# Designing a minibinder for peptide chain release factor 2

The target is peptide chain release factor 2 from Pirellulales, possibly just one domain of it.

Target sequence: MPHPAALPIDQLLADCRVDRTRGSGPGGQHRNKTETAIVITHLPSGVRGEASERRSQAENLAQAKFRLRLELALAVRSAEGVGDLLPLGGLPEELSRQRQKVPDPVVSPSPLWRSRVAGERITVSASHDDFPAILAEALDCLSTEDWSAPAAAERLGISTSQLVKLLKQEPRALGLLNREQEAKELRPYR

Starting binder sequence: MSKEEEEKEKEFEKLNKEFDKVFDEYEKYADYEYGSKEANKKKLKELFKQLEEIYEKIKKVRQ

Predicted structure:
Amino acid sequence: MPHPAALPIDQLLADCRVDRTRGSGPGGQHRNKTETAIVITHLPSGVRGEASERRSQAENLAQAKFRLRLELALAVRSAEGVGDLLPLGGLPEELSRQRQKVPDPVVSPSPLWRSRVAGERITVSASHDDFPAILAEALDCLSTEDWSAPAAAERLGISTSQLVKLLKQEPRALGLLNREQEAKELRPYR
Amino acid sequence: MSKEEEEKEKEFEKLNKEFDKVFDEYEKYADYEYGSKEANKKKLKELFKQLEEIYEKIKKVRQ
């Protein structure tokens, strides 16, 4: 199953509930509902995205979708997005080389990831609709590599400094990496 | 305000009203009050696609 933050919207929404929360005021009979908050809840995870600050409900829906994907990227780890790269339990280290002879991993940077990489650098704006999916892939790869930034970066085809730069665009993501650094008594990335 | 800006604002308001109407219909099927579960899923997908199409029109008006 691909990471939910990377699913096409119709597949993601199949597992979501979309709600409107309506503001009320003295003249609140108008159906336009320009102060209506849109809330999208991903039911399997309980993760939510919401927005109410735009001039239109349509814009709030779009923003809520983006925010939902971003929160999913942060909250949900998916080994399927990175493939089966973990050693099988009980295998000796020399058998790890034999595993490399099996078919290529299902996930080995996604086409989306590759489209954003040039010369070991990754480029995506934090406000771009692709950012949550890119972030999810980076975090899933980190999780698979036991939160080793150098190992994850090598696998993703970028430099370690580029991976850190990507995570800094969403400080909570860098916080996840640095939480693991602290647990290992290593210096945080800056 | 120029006539072009005034016409864009009228179109924006028209599109917002269309969005609200389609969303009202979406909510009827989302509450699962009537119909089969599979028919509701298909209708919800169709209605959400309409919401996205209206949003694309709103983006063009605001450019």

Every structure and effect described here is computed by a structural model, and none has been checked by experiment.

Trial 1. The model suggests that F23H/E52Q leaves affinity for the target far lower than before. In the starting design, binder F23 lies against target V18, R20 and I38, while binder E52 forms a salt bridge with target K65. The variant cannot be placed reliably, so its contacts are unknown. Putting a polar ring on a largely greasy patch could be costly, as could removing the charge opposite K65.

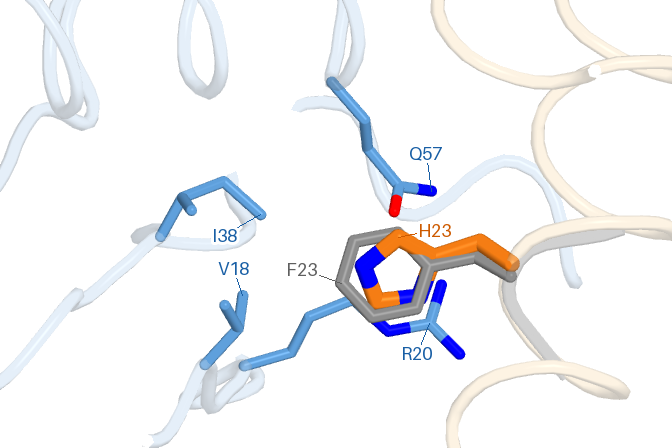
F23H near target V18, R20, I38 and Q57, with the variant laid onto the earlier pose, the old side chain gray, the new one orange and target residues blue. Only one of the repeated predictions is pictured each time, with dashes for its possible hydrogen bonds; some don't hold up in repeat predictions, and the text doesn't count them.

Trial 2. For K45L/F48L, the model expects binding to rise. Both swaps are in the binder's second helix. K45 paired with target D10, whereas L45 settles against target L13 and A14. F48 reached target L13 and L61, and the smaller L48 keeps only L13. A snug nonpolar fit around L13 may be worth more than the lost salt bridge. This variant becomes the current lead.

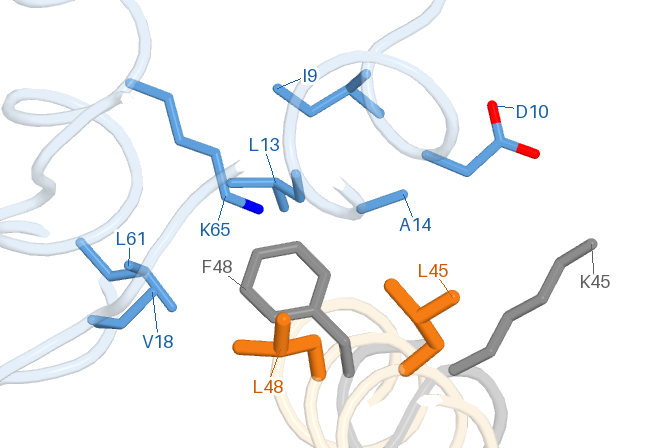
K45L and F48L with target I9, D10, L13, A14, V18, L61 and K65.

Trial 3. What D20P/L48M does to predicted binding, relative to the current lead, is reduce it. Binder D20 made salt bridges to target R20 and R22 and a hydrogen bond to Q57; proline merely rests against Q57 and may strain the first helix. M48 adds target V18 to its L13 contact, but binder Y26 loses a hydrogen bond to the V18 backbone, and binder L45 leaves target A14. Both swaps are dropped.

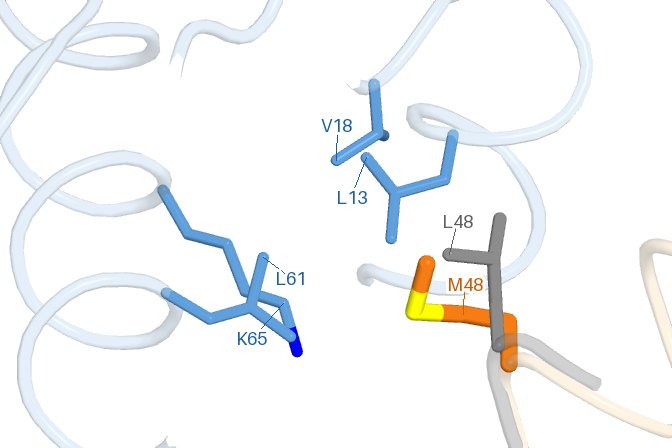
L48M with target L13, V18, L61 and K65.

Trial 4. The model suggests that K37M/L51M leaves affinity about where it was. Binder K37 had no lasting partner, and M37 only brushes target C16, R17 and L43. M51 meets target L61 just as leucine did, so a flexible nonpolar substitute seems acceptable there. Binder D20 loses its hydrogen bond to target Q57 with no evident net cost. The current lead stays.

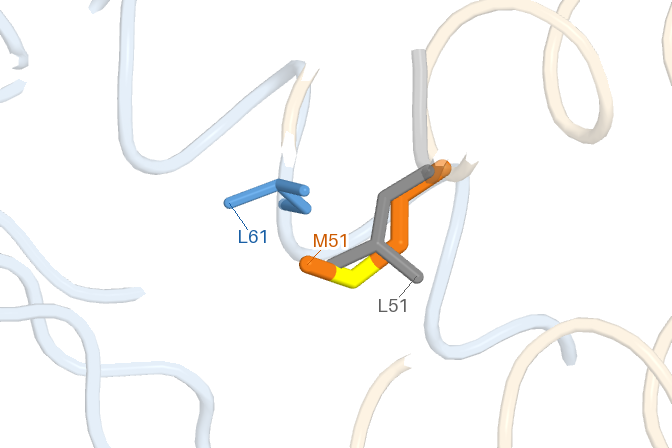
L51M beside target L61.

Trial 5. For F23W/R62K, the model expects binding to fall sharply. Binder K62 preserves arginine's salt bridge to target E59. W23 keeps phenylalanine's partners and adds target D19, but its neighbors suffer: binder D24 and E27 lose their salt bridges to target R20, and binder D20 its hydrogen bond to target Q57. The larger ring may be crowding this polar network. Neither swap is kept.

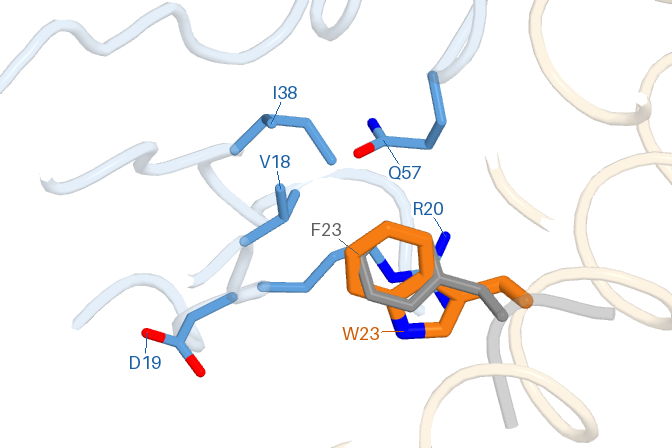
F23W with target V18, D19, R20, I38 and Q57.

Trial 6. What Y26I/E52T does to predicted binding is reduce it greatly. Binder Y26 both leans on target V18 and hydrogen bonds to its backbone, and the shorter isoleucine does neither. T52 trades the salt bridge to target K65 for a hydrogen bond. Binder F23 picks up target D19, which apparently does not compensate, and the current lead stands.

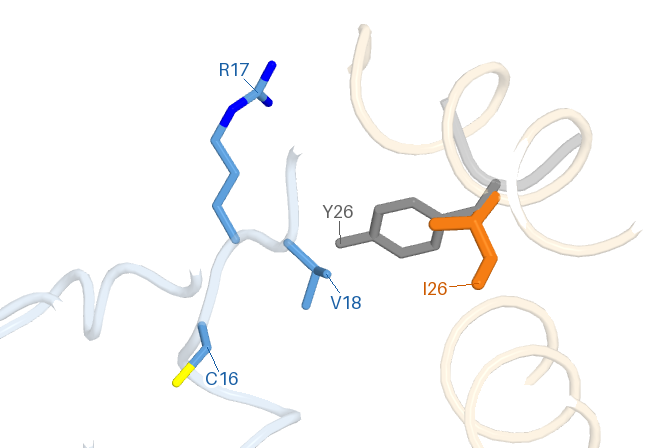
Y26I with target C16, R17 and V18.

Trial 7. The model suggests that F23Y/L51Y leaves affinity much lower than before. Binder Y23 hydrogen bonds to the target R20 backbone and lies along D19 and R20, but gives up V18 and I38. Y51 still meets target L61, while binder E27 loses its salt bridge to target R20. The new hydrogen bond looks like a poor exchange for nonpolar contact, though the bulk of Y51 may also matter. Both swaps are set aside.

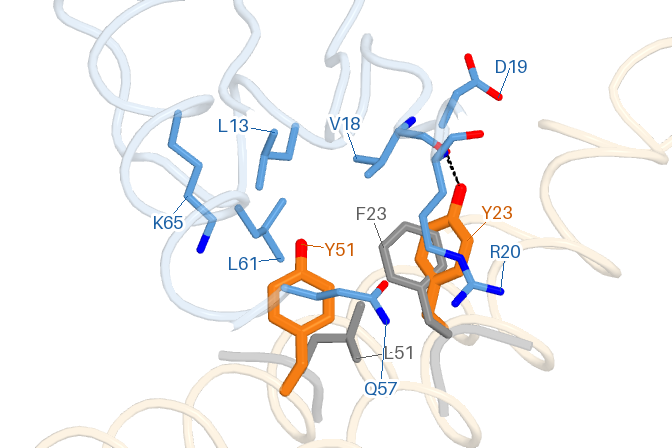
F23Y and L51Y with target L13, V18, D19, R20, Q57, L61 and K65.

Trial 8. For Y55F/I58L, the model expects binding to fall. Binder F55 covers target A58, E59 and A62 as the tyrosine did, and binder L58 grazes target A58 as the isoleucine did. The contacts do not explain the decline. The current lead is unchanged.

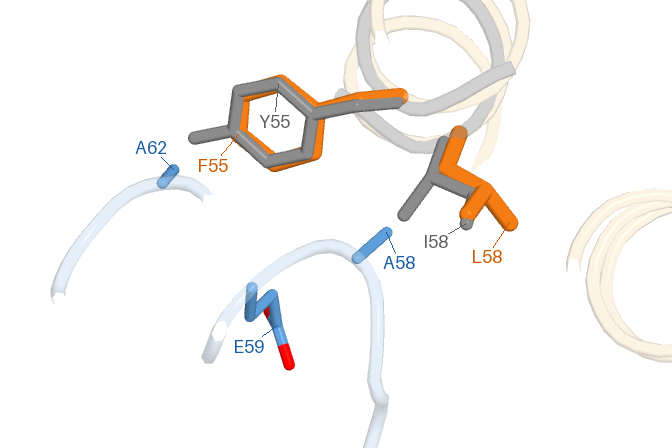
Y55F and I58L with target A58, E59 and A62.

Trial 9. What E9A/L51K does to predicted binding is reduce it severely. The model finds no trustworthy arrangement for this complex. Alanine cannot make binder E9's salt bridge to target R55, and lysine brings a charge to where binder L51 met the greasy target L61. Either could be responsible, and neither is carried forward.

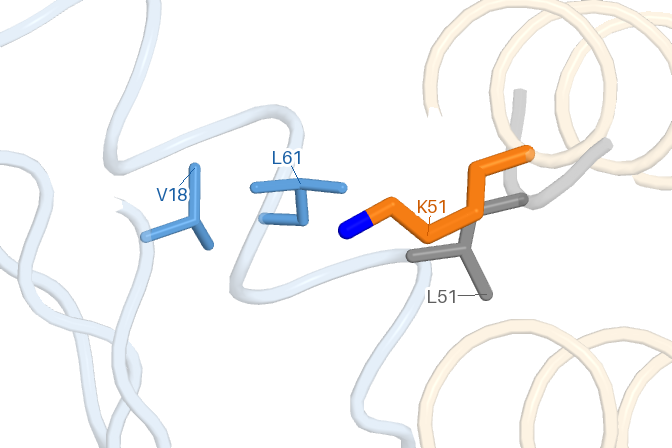
L51K with target V18 and L61.

Trial 10. The model suggests that L48F/L51G leaves affinity lower than before. The restored binder F48 spreads over target L13, V18, I40, L61 and K65, while G51 loses L61 and only skims A58. Binder L44 gains target L13 and V18, binder L45 shifts from target A14 to D10, and binder D20 releases target Q57. The ring's wider reach evidently does not rescue the pair, perhaps because glycine leaves a gap and loosens the helix. The current lead remains.

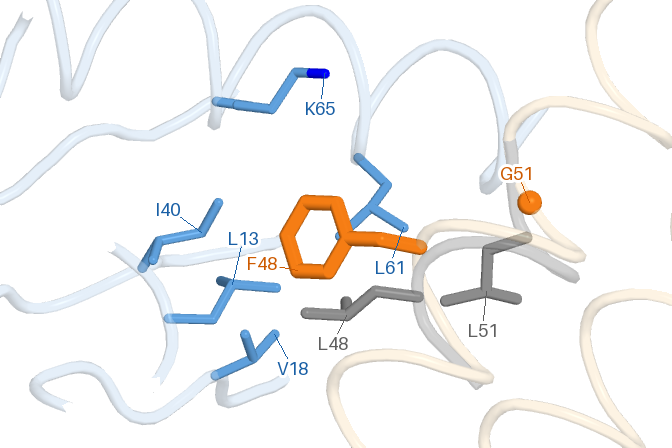
L48F and L51G with target L13, V18, I40, L61 and K65, the old binder laid onto the new pose.

Trial 11. For E9F/F23A, the model expects binding to drop steeply. The variant's position on the target is too uncertain to read contacts from. Binder F9 has no charge to offer target R55, and A23 is probably too small to cover target V18, R20 and I38. Both swaps are discarded.

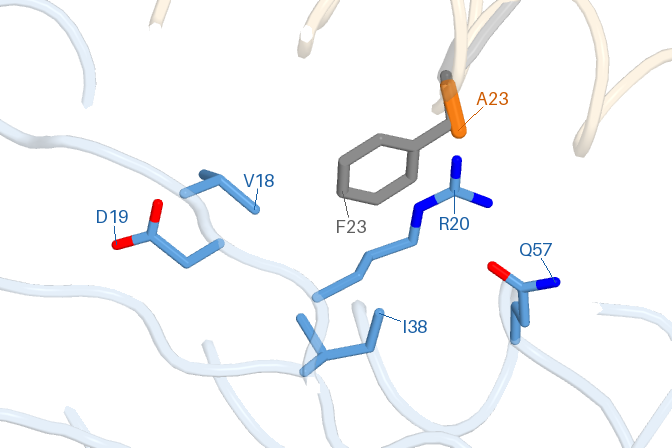
F23A with target V18, D19, R20, I38 and Q57.

Trial 12. What Y26W/D31F does to predicted binding is cut it sharply. Binder W26 stays against target V18 but lacks tyrosine's hydrogen bond to the backbone. D31 had a salt bridge to target R17, whereas F31 just grazes target D19. Binder E13 gains a salt bridge to target R55, but binder D20, L45 and L51 part from target R20, A14 and L61, respectively. Losing polar anchors may unsettle the wider interface. The current lead stays.

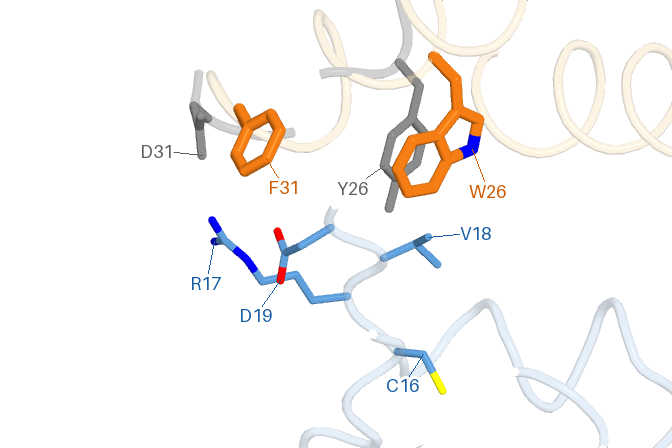
Y26W and D31F with target C16, R17, V18 and D19.

Trial 13. The model suggests that Y26E/I58W leaves affinity far lower than before. Binder E26 hardly reaches target V18 and makes no hydrogen bond to its backbone. W58 now leans on target E59, which binder Y55 loses. Binder F23 gains target Q57, while binder F12 leaves target S56 and binder D20 loses its salt bridge to target R20. Glutamate seems a poor substitute for the ring, though W58 may contribute. Neither swap is retained.

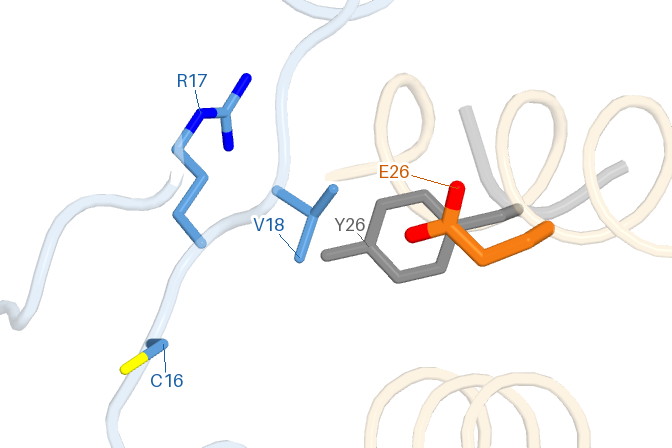
Y26E with target C16, R17 and V18.

Trial 14. For F19Y/L45K, the model expects binding to fall. Binder F19 sat against target Q57, A58 and L61; tyrosine keeps Q57 and A58 but loses L61, as does binder L51. K45 gives up target L13 and A14 without recovering its original salt bridge to D10. Both swaps add polarity at the expense of nonpolar contact, a likely reason for the decline. The current lead stands.

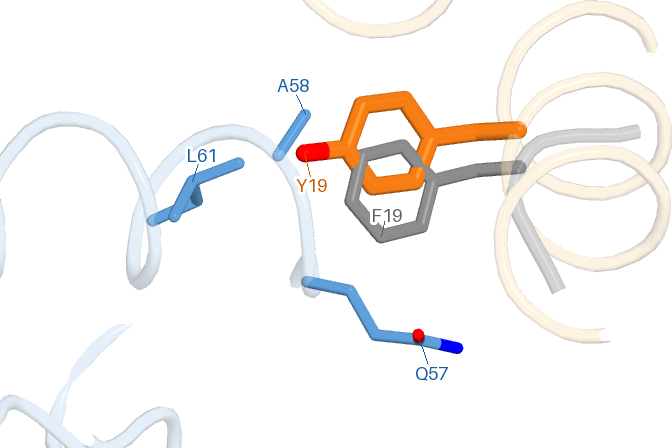
F19Y with target Q57, A58 and L61.

Trial 15. What Y32G/K37M does to predicted binding is improve it. Binder position 32, in the loop between the helices, has no stable hold on the target before or after. M37 now lies against target R17, which K37 did not engage. Since K37M gave no gain alongside L51M, glycine may let the loop bend so that methionine fits better, but neither swap is tested alone. This variant becomes the current lead.

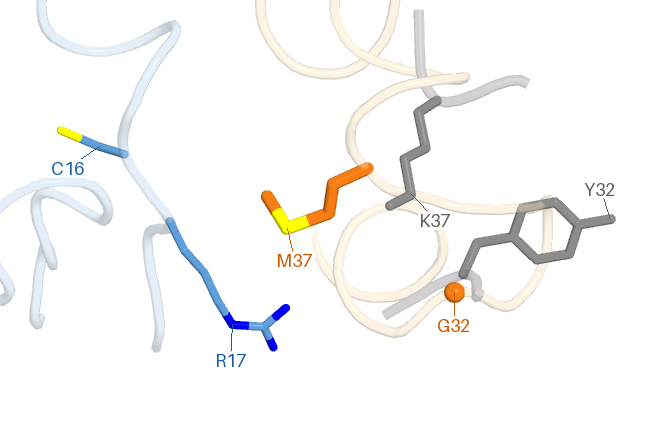
Y32G and K37M with target C16 and R17, the old binder laid onto the new pose.

Trial 16. The model suggests that E27L/L51Y leaves affinity much lower than before. Binder L27 replaces a salt bridge to target R20 with nonpolar contact to V18 and R20, and Y51 still meets target L61. Binder F23 gains target Q57 and L61, and binder D24 hydrogen bonds to Q57. However, binder D20 loses its salt bridge to target R20, and binder F12 leaves target R55 and S56. R20 seems to favor acidic partners, although L51Y also appeared in trial 7's large drop. Both swaps are dropped.

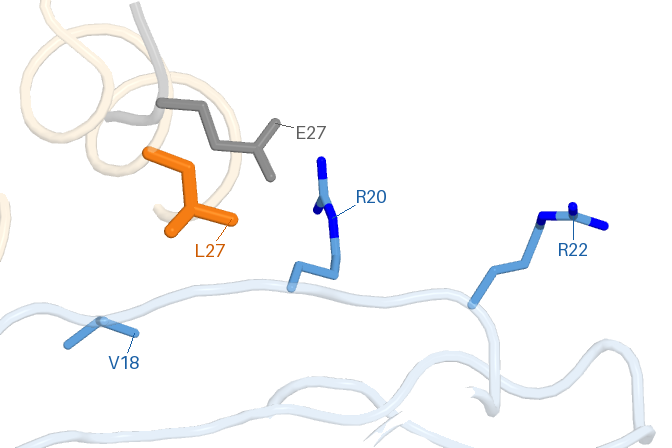
E27L with target V18, R20 and R22.

Trial 17. For E9D/F23W, the model expects binding to fall a long way. Binder D9 keeps the negative charge but loses the salt bridge to target R55, presumably because it is shorter. W23 adds target L61 to V18, R20 and I38. As in trial 5, tryptophan touches more of the target in a variant that fares worse. The current lead is kept.

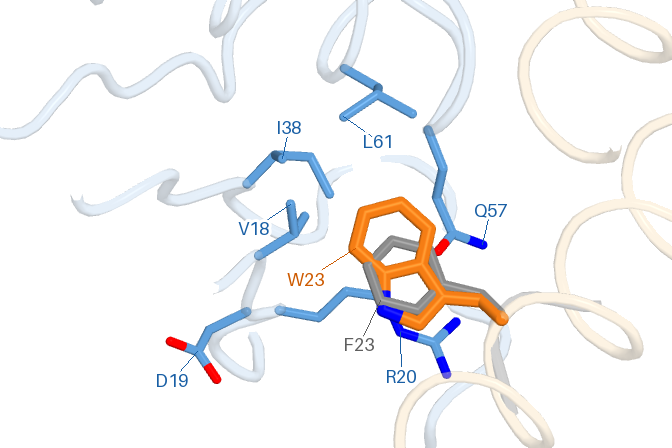
F23W with target V18, D19, R20, I38, Q57 and L61.

Trial 18. What D20Y/L48F does to predicted binding is reduce it greatly. Binder Y20 rests against target Q57, giving up aspartate's hydrogen bond to it and the salt bridge to target R20. F48 adds target L61 to L13 and V18. The polar losses are a plausible cause, though the larger ring at 48 may also fit less well. Neither swap is carried forward.

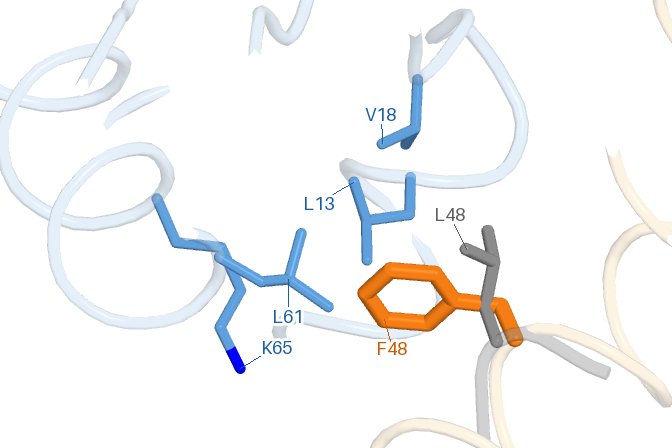
L48F with target L13, V18, L61 and K65.

The best design overall is the one from trial 15, carrying Y32G/K37M/K45L/F48L. It is predicted to bind far better than the start, with a confidently modelled interface.

Final binder sequence: MSKEEEEKEKEFEKLNKEFDKVFDEYEKYADGEYGSMEANKKKLLELLKQLEEIYEKIKKVRQ

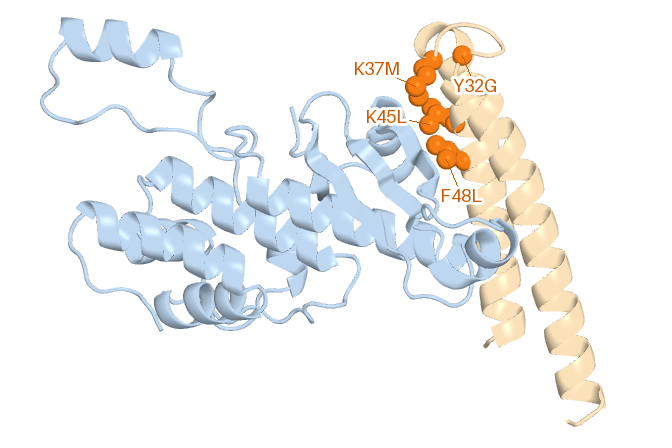
The final complex, with the target pale blue, the binder pale orange and side chains that differ from the start as orange spheres.

So what does this target want? Swaps came in pairs, so lessons about single positions are inferences. The predictions favor a closely fitted nonpolar core: binder F19 against target Q57, A58 and L61, binder F23 over target V18, R20 and I38, and binder L45 and L48 around target L13. Binder position 51 suits leucine or methionine against target L61. Tyrosine is favored at binder position 26, where it both covers target V18 and bonds to its backbone, and at 55, over target A58, E59 and A62.

Around that core, the predictions favor acidic side chains facing the target's arginines: binder D20, D24 and E27 for R20, binder D31 for R17, and binder E9, with its full length, for R55. Binder R62 supplies a positive partner for target E59, and binder F12 lies against target R55 and S56. Near the binder's loop, G32 with M37 is the favored combination.

The predictions argue against replacing F23 or Y26, even with other aromatics, against putting tyrosine, lysine or glycine at position 51, and against trading the acids around target R20 for uncharged side chains. Bigger residues often reach more of this target, but the model favors designs that keep the core snug and the surrounding polar contacts in place.